The target is a profilin-5-like protein from Centruroides.

Target sequence: MSWSQYVTRLTNIPVGQGKCIFAAFHNLSDGKCFAQEPSRSPNVSPEEIKCIKRGFNSPGILFTSGVTLKGLRFVYLTSIDNTILARKRNLGCVIIKCPKLHAVLIGIYSCNETVNNVFKQMAEIVESCNYPSI

Starting nanobody, numbered sequentially along the chain: QVQLQESGGGLVQAGGSLRLSCAASGTTVSRSDVGWYRQAPGKEREFVATIFVGGRTYYADSVKGRFTISRDNAKNTVYLQMNSLKPEDTAVYYCAVFEARPYFTEYWGQGTQVTVSS

Predicted starting complex, target first:
């Protein structure tokens, strides 16, 4: 399954079942996007990814800076293991580090979704990505 | 059936103090990350303070040195001690509990109003 098919799957999940309104993969080394849906949506910038990368190493800085995605500043909530959670009004985001790919998977969801359902869908994809075919 | 009940809000003069409480049921605050957030009229919700499972604390720059978050495990309650209050601290204050296992779940209280008069 291609990277684009993974992010498309996240945006095609039925409402209430963990649907993302935006999903993207970014390389952690250079911060560049290698798949996103919607493809015509603005990208998360490499500078925003750099801040996320620092946040995984030192989560306290995210309380001050927030988590910025596509110019939208989300209020940082918490991070556990390889996952960062943040909220902005009627939006939320889940950011999961994919260590074996040196990448992150980003999902943005609306308030009619629960973070648990969004995380579950994204975590299944991260699991698939960490164990690619031989 | 997690319930969070904030209390301790009210009207106070600038320079005064308040202590907010977040009493939790259906979750154990010592095994969760717990935070305080606030929202002033016409503004977005902003971070105030958090206490992590391991006891490490973080504060917004605007409240450092004035506010202290603490946890009483016996009462399953998290506190926010607010000293040297300023008019710009006026907001509804929300307690939030974040559980990571088996799945990420966030719980929010109903909020308690804090009003600081000049």
């Amino acid at each position: 399954m291609s990277w684009s098919q993974y992010v498309t799957r996240l945006t095609n999940i039925p409402v209430g079942q963990g649907k993302c309104i935006f999903a993207a993969f970014h390389n952690l080394s250079d911060g560049k996007c290698f798949a996103q849906e919607p493809s015509r949506s603005p990208n998360v910038s490499p500078e925003e990814i750099k801040c996320i990368k620092r946040g995984f190493n030192s989560p306290g800085i995210l309380f001050t800076s927030g988590v910025t995605l596509k110019g939208l500043r989300f209020v940082y909530l918490t991070s556990i293991d390889n996952t960062i959670l943040a909220r902005k009004r009627n939006l939320g985001c889940v950011i999961i580090k994919c260590p074996k790919l040196h990448a992150v998977l980003i999902g943005i969801y609306s308030c009619n979704e629960t973070v648990n359902n969004v995380f579950k869908q994204m975590a299944e994809i991260v699991e698939s990505c960490n164990y690619p075919s031989i | 059936q997690v319930q969070l009940q904030e209390s301790g809000g009210g009207l106070v003069q600038a320079g005064g103090s308040l202590r907010l409480s977040c009493a939790a049921s259906g979750t154990t605050v010592s095994r969760s990350d717990v935070g305080w957030y606030r929202q002033a009229p016409g503004k977005e919700r902003e971070f105030v303070a958090t206490i992590f499972v391991g006891g490490r604390t973080y504060y917004a720059d605007s409240v450092k040195g004035r506010f202290t978050i603490s946890r009483d495990n016996a009462k399953n309650t998290v506190y926010l001690q607010m000293n040297s209050l300023k008019p710009e601290d006026t907001a509804v204050y929300y307690c939030a509990v974040f559980e990571a296992r088996p799945y990420f779940t966030e719980y929010w209280g109903q909020g308690t109003q804090v009003t600081v008069s000049s």

All structures here are computed, and every gain, loss or tie is an estimate rather than a measurement.

## Position 100

What does tyrosine in place of the binder's Ala100 do?

The variant ranks worse than its parent, the best design so far. In the CDR3 loop, alanine rests against the target's Ile80. With tyrosine, the binder cannot be placed reliably, so contacts offer no explanation.

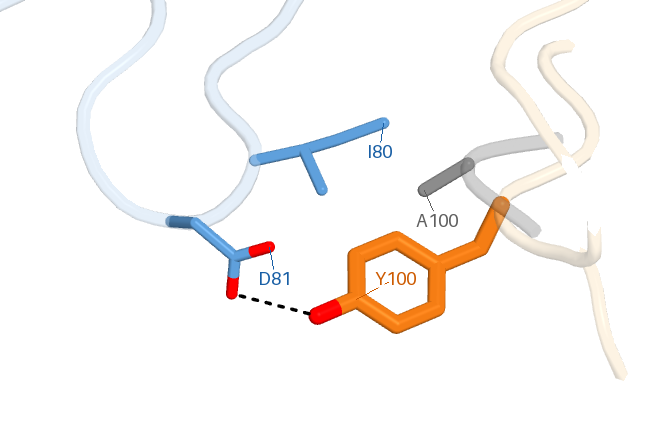
Tyrosine in place of Ala100 near the target's Ile80 and Asp81, with the old side chain gray, the new one orange and target residues blue. These views use one predicted model apiece and draw its polar contacts as dashes; some don't hold up in repeat predictions, and the text doesn't count them.

## Positions 58, 98, 101 and 104

How does the binder fare with histidine in place of Tyr58, tryptophan for Phe98, isoleucine for Arg101 and proline for Phe104?

It is expected to be a weaker binder. The substitutions disturb three aromatic contacts, including Phe104's with the target's Ile80, Thr83, Leu85 and Phe119, and remove a salt bridge to its Asp81. The resulting arrangement is uncertain, and no single cause emerges.

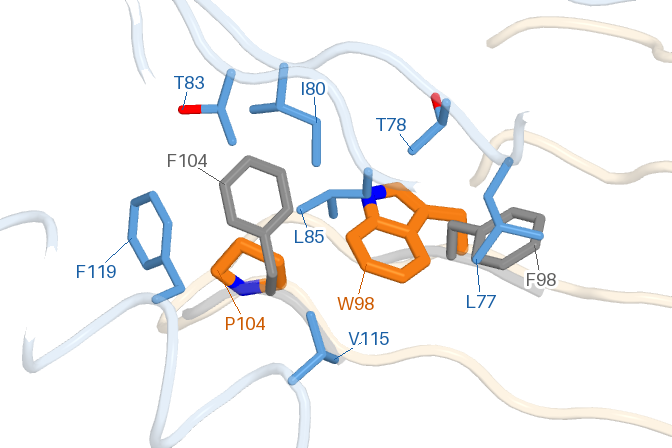
Proline in place of Phe104 and tryptophan in place of Phe98, near the target's Leu77, Ile80, Leu85 and Phe119.

## Position 52

Does tyrosine in place of Phe52, in CDR2, make a difference?

It ranks about level with the parent, which stays. Both rings lie against the target's Phe63, and the added hydroxyl finds no new partner.

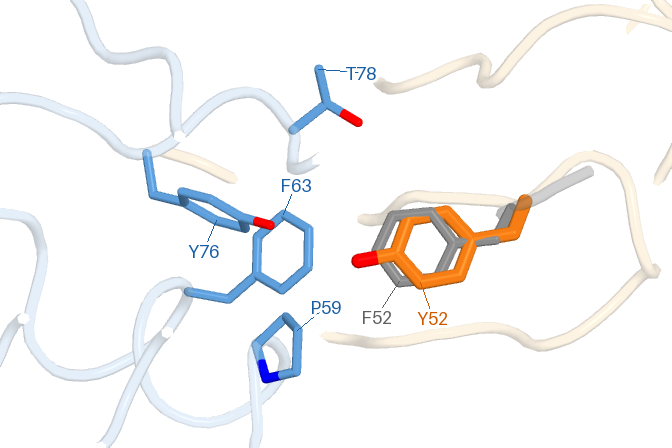
Tyrosine in place of Phe52, near the target's Pro59 and Phe63.

## Position 33

What about asparagine in place of Asp33, in CDR1?

This variant ranks far better and becomes the parent. Asparagine keeps the hydrogen bond to the target's Thr78, adds one to the backbone of Ser79 and touches Ile80. Its amide can donate hydrogen bonds, which aspartate normally cannot, and probably suits this strand better than a negative charge. Other contacts shift too: the binder's Phe52 reaches the target's Pro59, while Tyr37 loses Val75 and Tyr76.

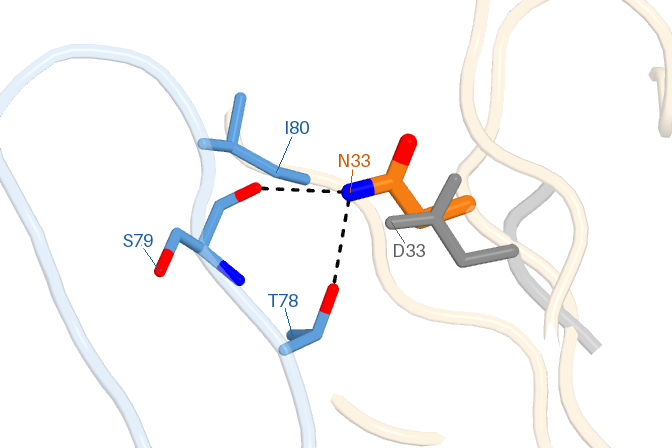
Asparagine in place of Asp33, beside the target's Thr78, Ser79 and Ile80.

## Positions 98, 103, 104 and 105

What follows from tyrosine in place of both Phe98 and Phe104, phenylalanine for Tyr103 and valine for Thr105?

Predicted binding weakens. Phe104 sits among the target's Thr78, Ile80, Thr83, Leu85 and Phe119, whereas Tyr104 only grazes Asn116 and Phe119. Val105 takes up part of that surface, Phe103 shifts toward the target's Ala123 and Glu124, and Tyr98 loses its Leu77 contact. A hydroxyl may fit this largely nonpolar patch poorly, though the effects cannot be separated.

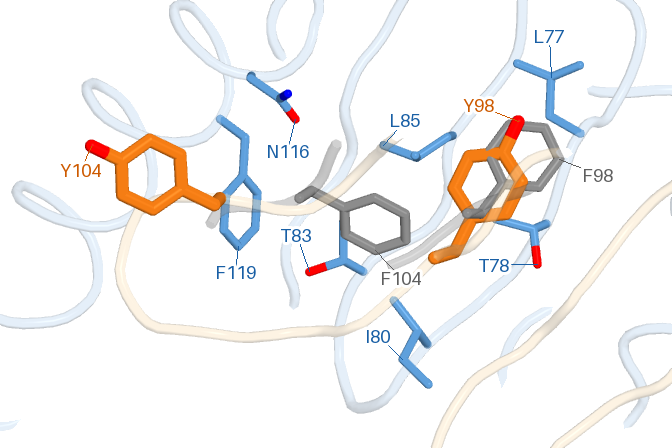
Tyrosine in place of Phe104 and Phe98, near the target's Leu77, Leu85 and Phe119.

## Positions 99, 100, 101 and 103

And methionine in place of Glu99, tyrosine for Ala100, glutamate for Arg101 and tryptophan for Tyr103?

Together they rank far worse. Tyr100 reaches the target's Phe119, but Trp103 gives it up, and the binder's Thr105 loses its hydrogen bond to the target's Asn116. Positions 99 and 101 make little contact before or after. These shifts do not clearly explain so large a drop.

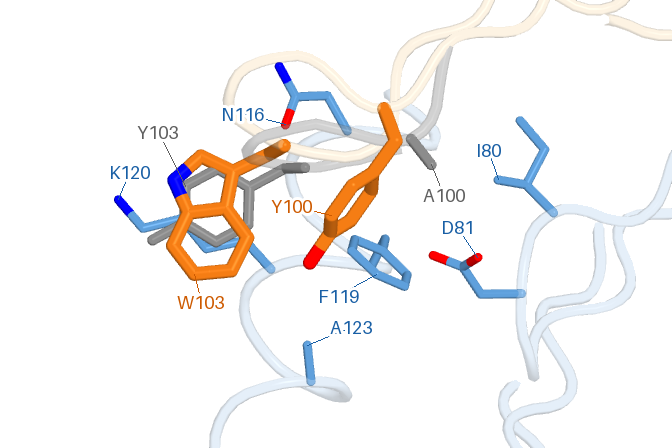
Tryptophan in place of Tyr103 and tyrosine in place of Ala100, near the target's Ile80, Phe119 and Lys120.

## Position 52 again

How does tryptophan in place of Phe52 compare?

It is expected to be a stronger binder, and is carried forward alongside Asn33. Tryptophan retains the target's Pro59 and Phe63 and extends to Ser79. The larger ring appears to help by spanning from helix to strand.

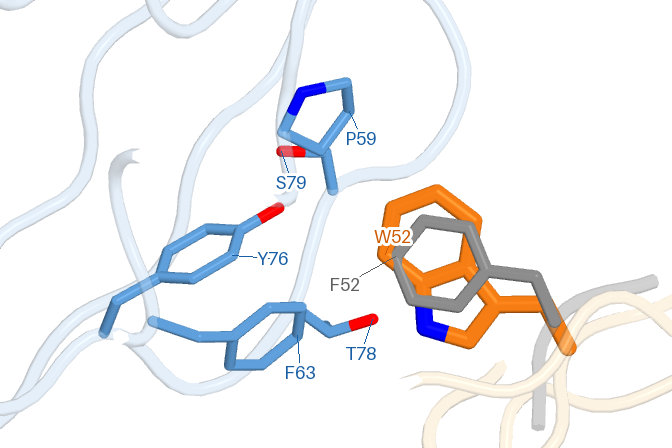
Tryptophan in place of Phe52, near the target's Pro59, Phe63 and Ser79.

## Position 98

What does tyrosine in place of Phe98 do on its own?

The ranking falls. The ring still meets the target's Thr78 and Leu85 but again leaves Leu77. Binder residues 103 to 105 also lose contacts, although Glu106 gains a backbone hydrogen bond. The hydroxyl may unsettle CDR3 against these nonpolar leucines.

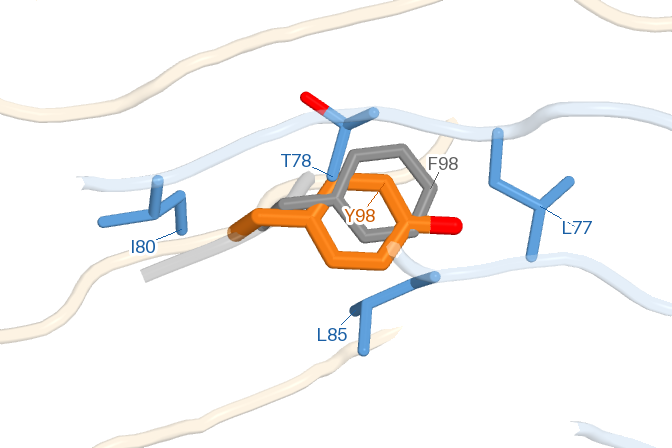
Tyrosine in place of Phe98, near the target's Leu77, Thr78 and Leu85.

## Positions 33, 58, 103 and 104

What happens with lysine in place of Asn33, phenylalanine for Tyr58, arginine for Tyr103 and tyrosine for Phe104?

A weaker binder is expected. Lys33 preserves both hydrogen bonds, and Phe58 keeps the same partners. However, Arg103 and Tyr104 both leave the target's Phe119 while picking up Asn116. Losing that aromatic contact may matter, but no substitution is isolated.

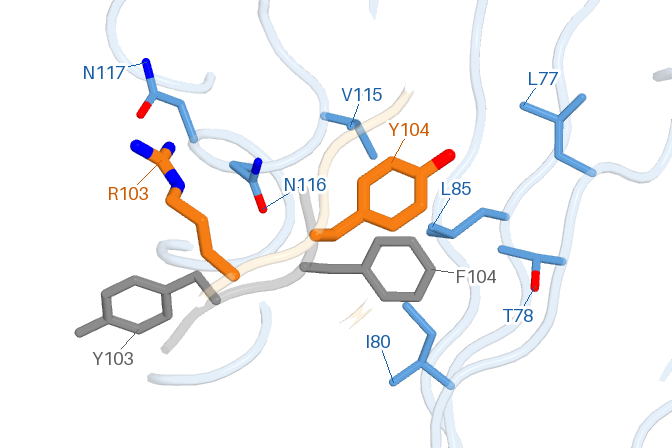
Tyrosine in place of Phe104 and arginine in place of Tyr103, near the target's Leu85, Val115 and Asn116.

## Position 50

What is the effect of methionine in place of Thr50, in CDR2?

The variant ranks far worse. Both residues touch the target's Phe63, but with methionine, the binder's Asn33 and Trp52 lose hold of the target's Ser79. The longer side chain plausibly shifts the binder, and contacts gained by Tyr37 and Arg101 do not compensate.

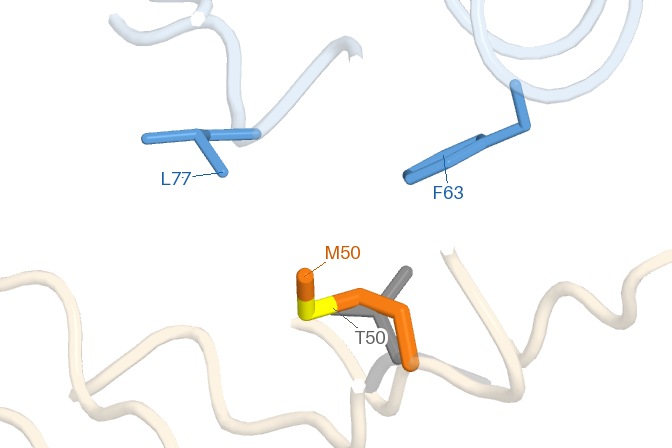
Methionine in place of Thr50, near the target's Phe63 and Leu77.

## Positions 100, 102, 103 and 104

What comes of arginine in place of Ala100, glycine for both Pro102 and Tyr103, and leucine for Phe104?

The combination ranks better, and all four pass into the new parent. Arg100 keeps the target's Ile80, reaches Phe119 and forms a salt bridge with Asp81. Leu104 retains Thr83, Leu85 and Phe119, while its backbone hydrogen-bonds to Asn116. Trp52 also gains a hydrogen bond to the target's Thr78. The glycines make little contact but may let the loop settle differently. Credit belongs to the group.

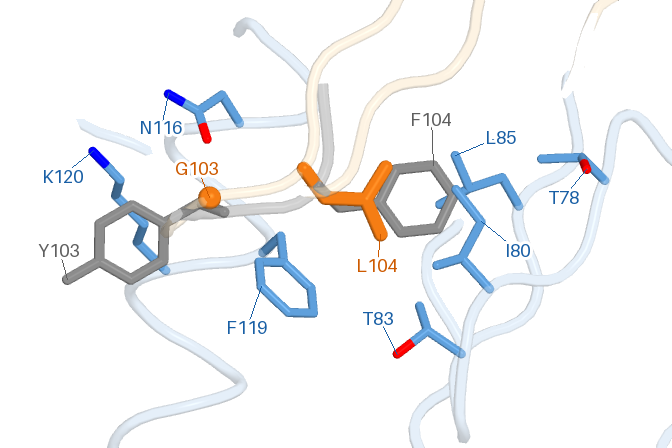
Leucine in place of Phe104 and glycine in place of Tyr103, near the target's Leu85, Asn116 and Phe119.

## Positions 52, 98, 100 and 106

Where do tyrosine in place of Trp52, methionine for Phe98, glutamate for Arg100 and aspartate for Glu106 leave the design?

It is expected to be a much weaker binder. Tyr52 holds only the target's Phe63. Glu100 loses Phe119 and the salt bridge, putting a negative charge near the target's Asp81. Either could contribute, whereas Met98 keeps its partners and Asp106 still pairs with the target's Arg87.

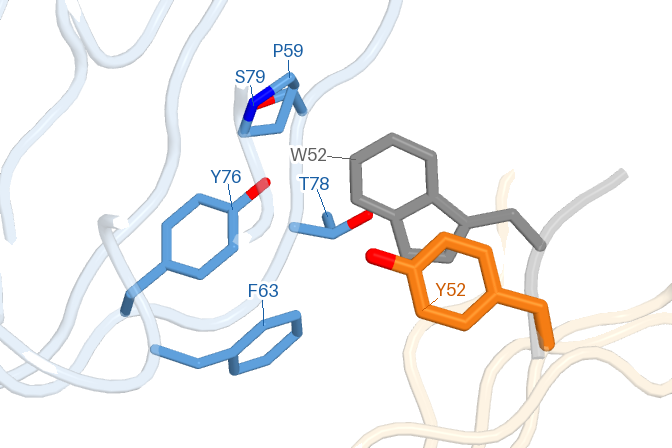
Tyrosine in place of Trp52, near the target's Pro59, Phe63, Thr78 and Ser79.

## Position 105

Does serine in place of Thr105 matter?

The ranking is essentially unchanged, and threonine stays. Threonine leans on the target's Asn116, while serine only brushes it and Val115, suggesting that the methyl group contributes little.

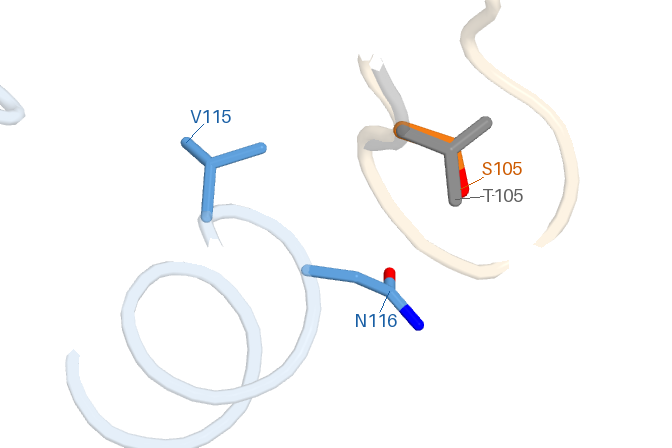
Serine in place of Thr105, near the target's Val115 and Asn116.

## Position 58

What about alanine in place of Tyr58, in CDR2?

This ranks worse than the parent. Tyrosine covers the target's Pro59, Gly60 and Phe63, but alanine reaches only Phe63. The binder's Trp52 also loses the target's Thr78 and Ser79, so the ring may both cover the helix and brace its neighbor.

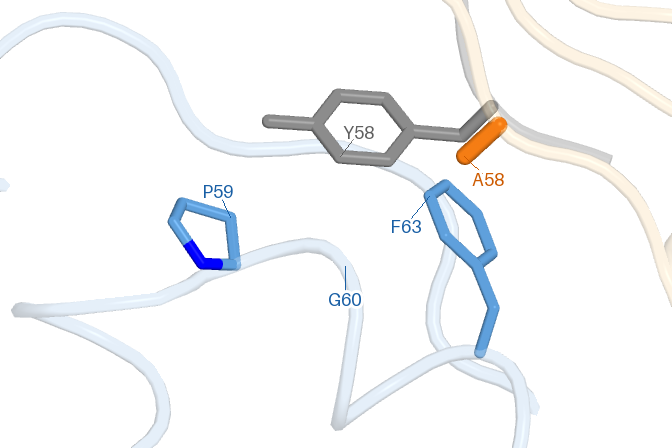
Alanine in place of Tyr58, near the target's Pro59, Gly60 and Phe63.

## Position 33 again

How does leucine in place of Asn33 fare?

Predicted binding is far weaker. Leucine is similar in size and touches the target's Thr78 and Ile80, but its side chain cannot make asparagine's hydrogen bonds. Trp52 loses its contacts with the same strand. Shape alone seems insufficient here.

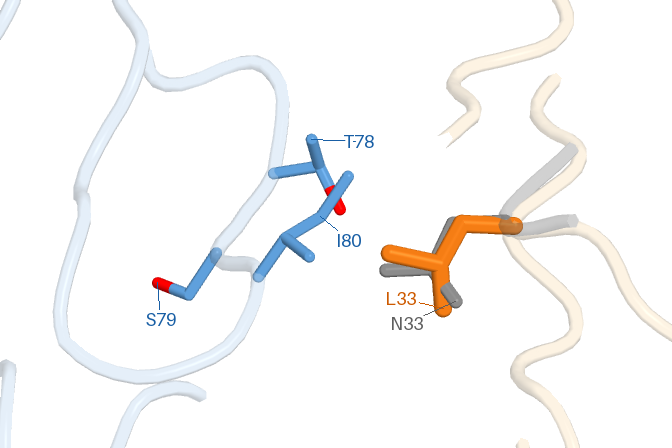
Leucine in place of Asn33, beside the target's Thr78, Ser79 and Ile80.

## What the predictions favor

The best design carries Asn33, Trp52, Arg100, Gly102, Gly103 and Leu104. It ranks far better than the start, and its interface is modelled with confidence.

Final sequence: QVQLQESGGGLVQAGGSLRLSCAASGTTVSRSNVGWYRQAPGKEREFVATIWVGGRTYYADSVKGRFTISRDNAKNTVYLQMNSLKPEDTAVYYCAVFERRGGLTEYWGQGTQVTVSS

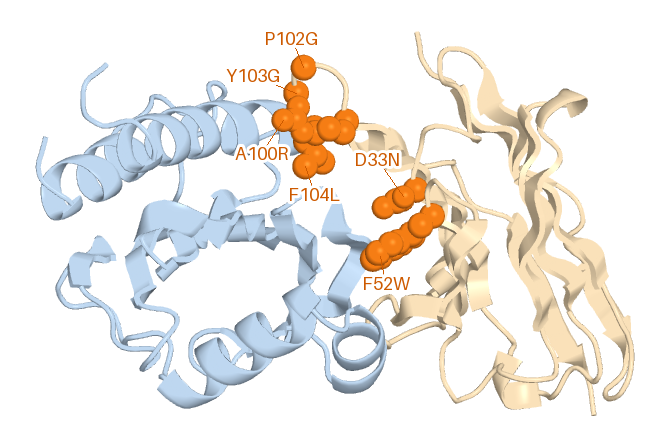
The final complex, with the target pale blue, the binder pale orange and side chains that differ from the start as orange spheres.

The predictions favor a neutral hydrogen-bond donor at binder position 33, facing the target's Thr78 and Ser79. Around the target's Pro59 and Phe63, they favor large rings at 52 and 58, with a compact threonine at 50.

In CDR3, they favor phenylalanine at 98 against the target's Leu77 and a nonpolar side chain at 104 against its Leu85 and Phe119. Arg100 complements the target's Asp81, though its support, like that for Leu104 and the glycines, comes only from a combined variant.

The binder's Tyr37, Phe47 and Trp108 add packing, while Glu44 and Glu106 pair with the target's Lys88, Arg89 and Arg87. None of these is varied alone.

The substitutions to avoid are leucine or a return to aspartate at 33, methionine at 50, alanine at 58, and tyrosine at 98 or 100. Tyrosine at 104 and glutamate at 100 are also suspect, though they appear only alongside other changes.